# Design review: an antibody Fv against a bacterial GxxExxY protein

The target is a bacterial GxxExxY protein, or possibly one domain of it. The site spans the face of an N-terminal helix, the strand that follows and neighboring loops, mixing charged side chains with hydrophobic patches.

Target sequence: MLESVYEEALAWELSEAGLRVERQKAVPILYKENVLATPLKLDLLLNGLVIVECKATSKYNDIFAAQCLTYLRLINLKLGIVVNFGERMVKDGFHRVVNGL

Starting Fv: VH: DVQLQESGPSLVKPSQTLSLTCSVTGDSVTSGDWSWIRKFPGNRLEYMGYVNEFGHGHYNPSLKSRISITRDTSKNQYYLDLNSVTTEDTATYYCANGGLEYWGQGTLVTVSA VL: DIVLTQSPATLSVTPGNSVSLSCRASQSISNFLHWYQQKSHESPRLLIKYTFARESGIPSRFRGRGRGTRFRLSINSVETEDFGMYFCQQSHGALPTFGGGTKLEIK

A model of the two together, with the target as the first chain:
Amino acid sequence: MLESVYEEALAWELSEAGLRVERQKAVPILYKENVLATPLKLDLLLNGLVIVECKATSKYNDIFAAQCLTYLRLINLKLGIVVNFGERMVKDGFHRVVNGL
Amino acid sequence: DVQLQESGPSLVKPSQTLSLTCSVTGDSVTSGDWSWIRKFPGNRLEYMGYVNEFGHGHYNPSLKSRISITRDTSKNQYYLDLNSVTTEDTATYYCANGGLEYWGQGTLVTVSA
Amino acid sequence: DIVLTQSPATLSVTPGNSVSLSCRASQSISNFLHWYQQKSHESPRLLIKYTFARESGIPSRFRGRGRGTRFRLSINSVETEDFGMYFCQQSHGALPTFGGGTKLEIK
């Protein structure tokens, strides 16, 4: 099943639960006072606070958490979640990422 | 280019429901979020709420008991209903897309007896 | 709700001079702060998204900066077409909020 289908279903459920869900959110990046040509693209942003990055792979890769942490630092947010829809159990597909500074 | 246009009455009596329509061209109301904003006399802007790509409404808590934002995908329109209006609801009402990038021209609604 | 406080309320300037408008947030909003211009009898016009990214067609004399809770809009060498209201708006919380505005007027 396509990653985009899982992402849309998750967005629907979170919106039904009352959260503001922004999908495929492009956020400009400032580097040394220059706006970079390629923006940061978030799969989901919840209530402006929580990044959710969606994956559909057979196996979780630690690079996903490192990538999510980089995003959190670039836009100064504290919490992200990497959701891997390819895991056989729901609990195994959730990976919390915290930006402690 | 996305264009938005508000329509509806310019005068509403207290205790009635204020109902406005936003007609959208250049994009679908099923694509992203669609917002209502109002500007009071004295230049204060208030975000009222939005309807999202799924038809779910999300509202400013200050209006929650009185507001409904809905859509009609066949007409490519979305709507504001504000119940039990008072003179304090007199404002210019704007529709806008979710990113607040494209705005309608605005429509002044006066609430008076 | 996230409160945005704009200052000054009114700013009088002679064309050709530069100005800086302030927007302060009641809590950190990262860089999710946007600037609008509204002239009389017109709808708001988006100038800058995400603190610093100018929208297409916006002159380079408009520059945004800030982070967290303190933001500024600078207008270098103000032109007569720049007079009007300026609003900041945040998109960090569950719902957007706007500042009270700064009126930029001719001195």

All structures and binding outcomes here are computational estimates, and none has been measured. Numbering runs sequentially along each chain and follows no antibody scheme. Each trial modifies the template, meaning the best design so far.

## The helix face and the light-chain loops

Trial 1 pairs heavy-chain F54L with light-chain S30A, and binding is predicted to be far looser than the template's. In the template, the phenylalanine rests on target E8, A11 and W12, while the serine hydrogen-bonds to the backbone of target I75. The variant has no reliable modelled position, so the loss of the ring and the loss of the hydroxyl both remain suspects.

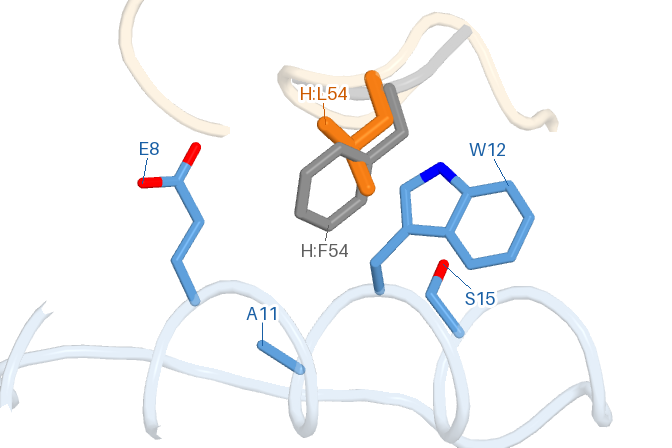
Heavy-chain F54L beside target E8, A11, W12 and S15, with the old side chain gray, the new one orange and target residues blue. Here and below, any dashes link polar atoms that lie close in one sampled model; the description keeps to bonds found in a majority of the models.

Trial 2 sets light-chain S28N, Y50R and G93L against the template, and computed binding is far inferior. The serine and glycine only graze the target, whereas the tyrosine hydrogen-bonds to target K25 and lies against K25, V27 and P28. Arginine might be repelled by that lysine, but no dependable structure emerges to show it.

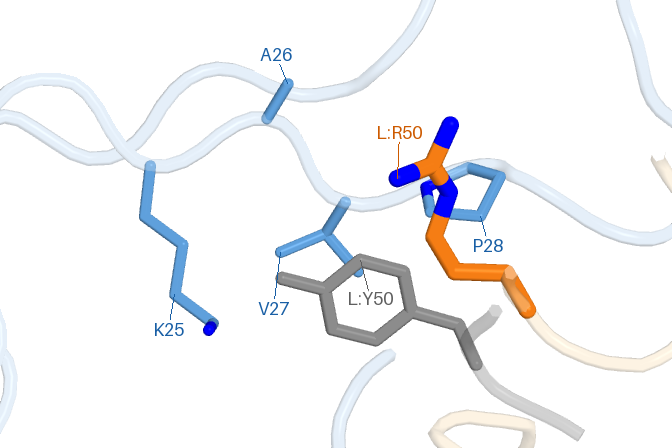
Light-chain Y50R beside target K25, A26, V27 and P28.

In trial 3, the binder bearing heavy-chain E53R and F54W with light-chain F32Y is predicted to underperform the template badly. Its placement is uncertain. The charge reversal presumably breaks a salt bridge with target R23, while the larger aromatics may fit poorly on the helix and against target V27, L45 and I75.

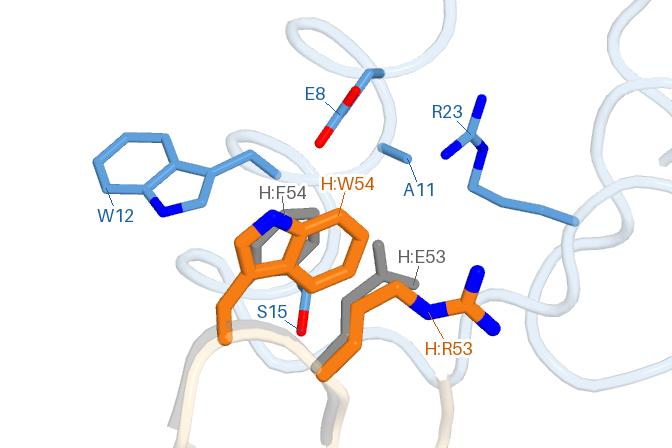
Heavy-chain F54W and E53R beside target E8, A11, W12, S15 and R23.

## Around target R20 and L30

Trial 4 makes the single change light-chain S91D, and predicted binding is tighter than the template's. The serine has no consistent contact, whereas the aspartate's backbone hydrogen-bonds to target R20. Light-chain S30 gains a bond to the backbone of target N76, and light-chain F32 reaches target L77. Better seating may therefore outweigh two new like-charge approaches: the aspartate near target E22, and light-chain K49 near target K25. The change is carried forward.

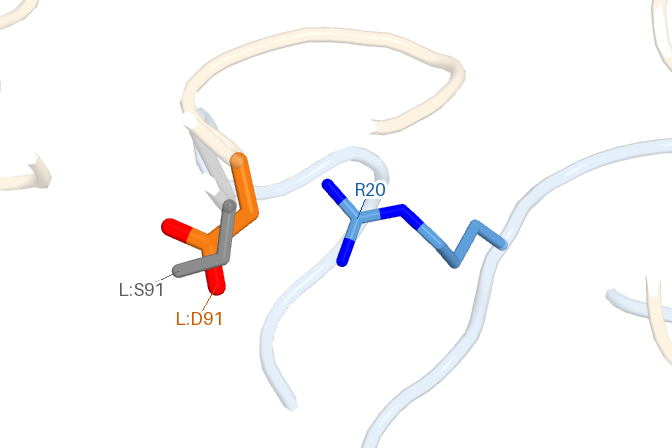
Light-chain S91D beside target R20.

Trial 5 compares heavy-chain D33Y plus light-chain F52G with this template, and modelled binding is superior. Where the aspartate only brushes target V21, tyrosine lies against target R20 and E22 and hydrogen-bonds to R20. Glycine gives up the phenylalanine's packing on target I29, L30 and V35, while light-chain R63 gains a salt bridge with target E33. An uncharged ring plausibly suits the long arginine and glutamate side chains, though neither change is isolated. Both enter the template.

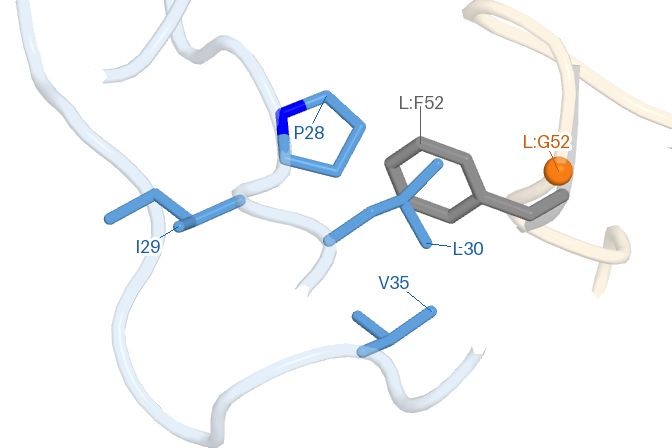
Light-chain F52G beside target P28, I29, L30 and V35.

In trial 6, the binder with heavy-chain Y33A and light-chain S30D and G52Y is expected to fall far short of the template. It cannot be placed with confidence. Alanine removes the ring covering target R20 and E22, and tyrosine restores bulk near target L30. Aspartate, unlike serine, cannot normally donate a side-chain hydrogen bond to the backbone of target I75 or N76. Any of these could contribute.

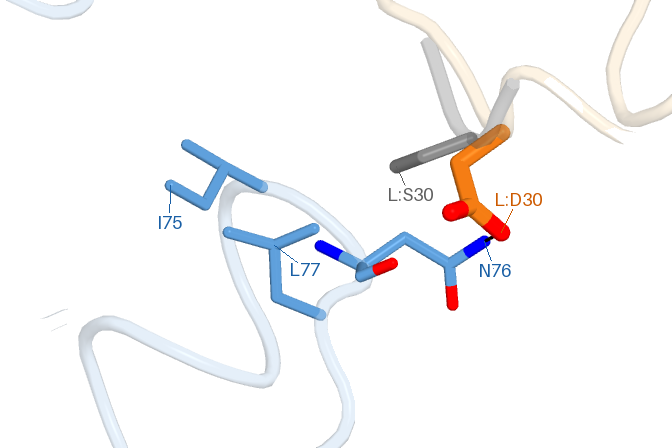
Light-chain S30D beside target I75, N76 and L77.

## Heavy-chain CDR2 and the patch around target G48

Trial 7 combines heavy-chain F54V with light-chain H92A, and predicted binding is much looser. Valine touches target W12, S15 and E16, abandoning E8 and A11, and the salt bridge from heavy-chain E53 to target R23 disappears. Alanine loses the histidine's bond to the backbone of target G48 and its packing on L49. Shorter side chains seem to weaken two separate patches at once.

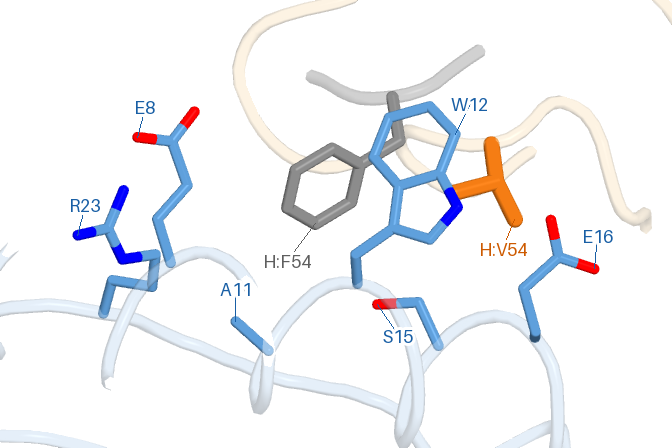
Heavy-chain F54V beside target E8, A11, W12, S15, E16 and R23.

Trial 8 sets heavy-chain H56R against the template, and computed binding is about the same. Histidine sits on target W12, S15 and E16 and hydrogen-bonds there. Arginine trades those contacts for a salt bridge with E16, apparently an even exchange. The template keeps histidine.

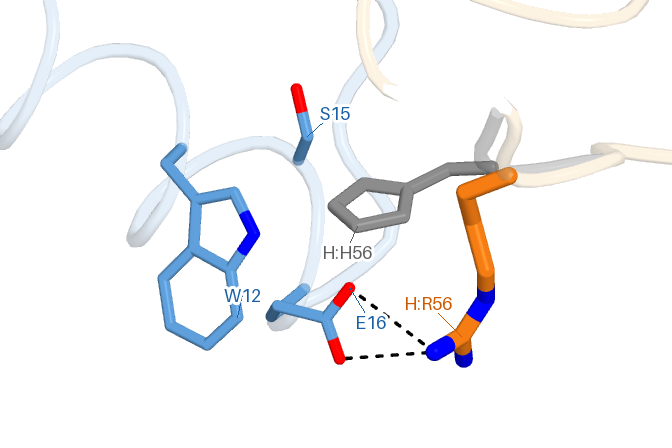
Heavy-chain H56R beside target W12, S15 and E16.

In trial 9, the binder bearing heavy-chain Y50S and light-chain S30T is predicted to perform like the template. Serine loses the tyrosine's contact with target R20, and threonine touches target N76 without the former backbone bonds. Heavy-chain Y33 switches its hydrogen bond from target R20 to E22, while heavy-chain H58 picks up packing on R20, which may compensate. Neither change is kept.

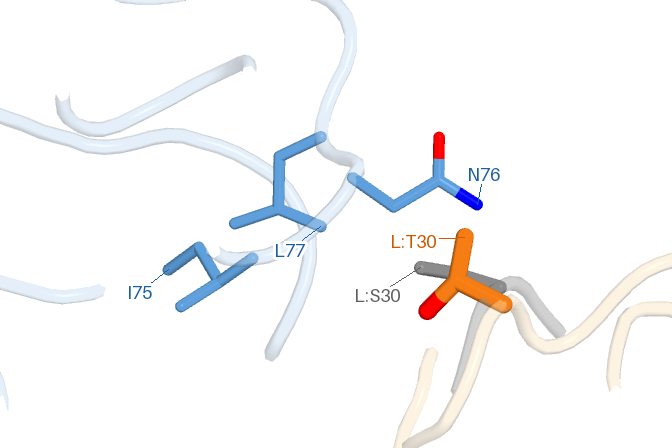
Light-chain S30T beside target I75, N76 and L77.

Trial 10 introduces heavy-chain F54K with light-chain F32L and A94S, and binding is expected to be far looser. It removes one ring from the helix face and another from target L45, G48 and L77, and alters a residue whose backbone bonds to target R20. Lost aromatic packing is a reasonable explanation, but there is no trustworthy complex to inspect.

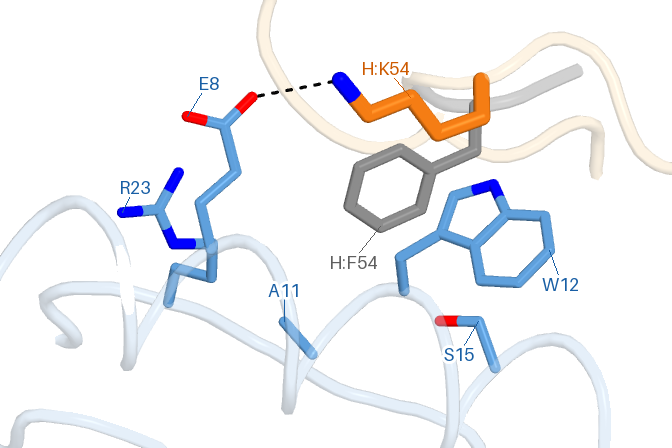
Heavy-chain F54K beside target E8, A11, W12, S15 and R23.

Trial 11 compares light-chain S30L and F32N with the template, and modelled binding is inferior. Leucine cannot make the serine's bonds to the target backbone and only skims the surface. Asparagine bonds to the backbone of target G48 but forfeits the ring's packing, and light-chain Y50 loses its bond to target K25. A polar contact may be a poor substitute for covering target L45 and L77.

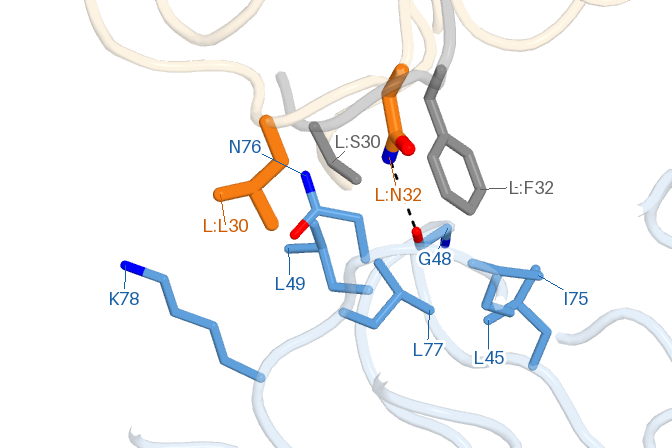
Light-chain F32N and S30L beside target L45, G48, L49, I75, N76, L77 and K78.

In trial 12, the binder with light-chain F32Y and H92V is predicted to trail the template by a wide margin. Tyrosine retains packing only on target G48, perhaps because its hydroxyl suits the nearby leucines poorly. Valine still touches target L49 but cannot make the histidine's hydrogen bond. Target R20 gains a salt bridge with light-chain D91 while losing its bond to heavy-chain Y33.

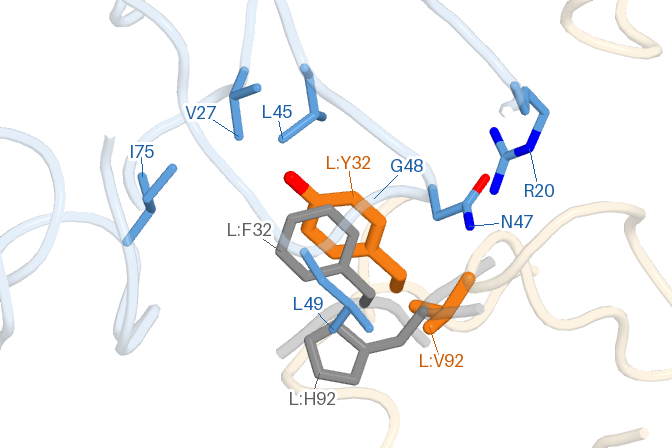
Light-chain F32Y and H92V beside target R20, V27, L45, N47, G48, L49 and I75.

## The exposed strand and adjoining helix

Trial 13 combines heavy-chain Y33M with light-chain G52R and P96F, and predicted binding is tighter. Methionine keeps the packing on target R20 and E22 without a hydrogen bond, and phenylalanine presses on R20 where proline hardly reaches. The new arginine and light-chain N31 both meet target L30, although the salt bridge to target E33 is lost. Broader packing is the likely benefit, but no one change can take the credit. All three join the template.

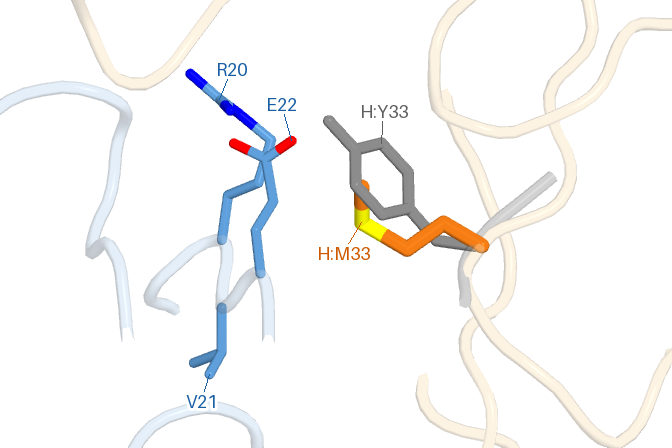
Heavy-chain Y33M beside target R20, V21 and E22.

Trial 14 sets light-chain Y50R and D91P against that template, and computed binding is far inferior. No convincing bound arrangement appears. Arginine again replaces the tyrosine serving target K25, V27 and P28, while proline may distort the backbone that bonds to target R20.

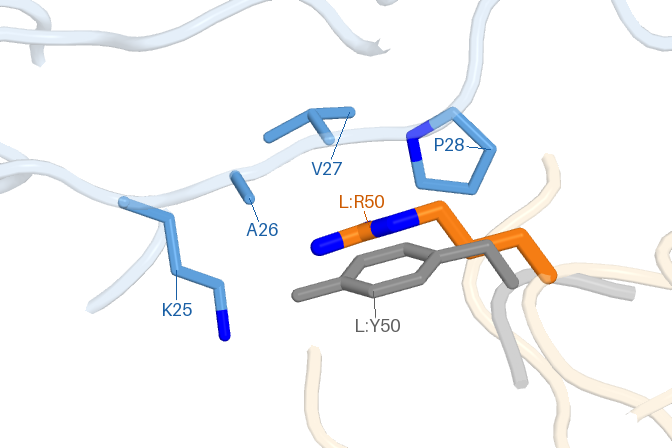
Light-chain Y50R beside target K25, A26, V27 and P28.

In trial 15, the binder bearing heavy-chain H56F is expected to perform like the template. Phenylalanine covers target W12, S15 and E16 without the histidine's hydrogen bonds, and heavy-chain F54 loses touch with S15. Together with the arginine result, this suggests that several kinds of contact serve about equally here. Histidine stays.

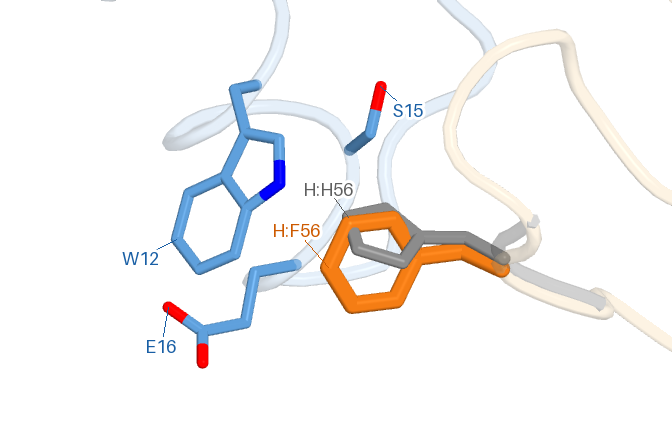
Heavy-chain H56F beside target W12, S15 and E16.

## The whole interface

The best design comes from trial 13 and differs from the start by heavy-chain D33M and light-chain F52R, S91D and P96F. It has a confidently modelled interface and is predicted to bind far better than the starting Fv.

Final Fv: VH: DVQLQESGPSLVKPSQTLSLTCSVTGDSVTSGMWSWIRKFPGNRLEYMGYVNEFGHGHYNPSLKSRISITRDTSKNQYYLDLNSVTTEDTATYYCANGGLEYWGQGTLVTVSA VL: DIVLTQSPATLSVTPGNSVSLSCRASQSISNFLHWYQQKSHESPRLLIKYTRARESGIPSRFRGRGRGTRFRLSINSVETEDFGMYFCQQDHGALFTFGGGTKLEIK

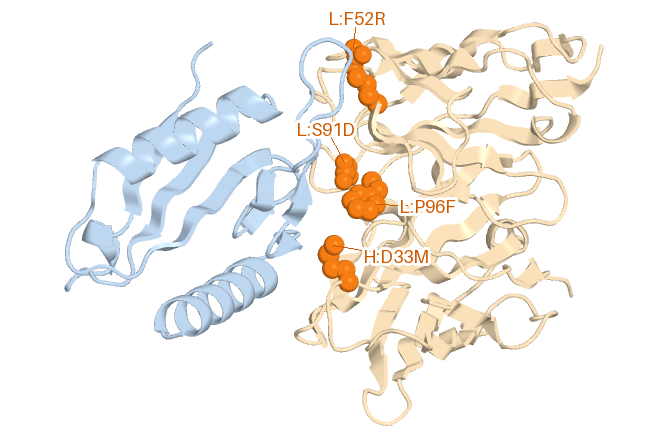
The final complex, with the target pale blue, the binder pale orange and side chains that differ from the start as orange spheres.

The predictions favor surrounding target R20 with sizeable uncharged side chains, such as methionine or tyrosine at heavy-chain 33 and phenylalanine at light-chain 96. They also favor aspartate at light-chain 91, the only improvement traced to a single change.

Elsewhere they favor keeping heavy-chain F54 on the helix, acidic heavy-chain E53 opposite target R23, and light-chain Y50 beside target K25. The patch around target G48 appears to want a nonpolar ring at light-chain 32 and a hydrogen-bonding histidine at light-chain 92. Heavy-chain 56 accepts histidine, arginine or phenylalanine, and light-chain 52 also seems flexible. Serine or threonine is the safer choice at light-chain 30.

The predictions argue against placing arginine opposite target R23 or K25, and against replacing heavy-chain F54 or light-chain F32, even with another aromatic. These cautions rest on combined changes, so the cost at each individual position remains an inference.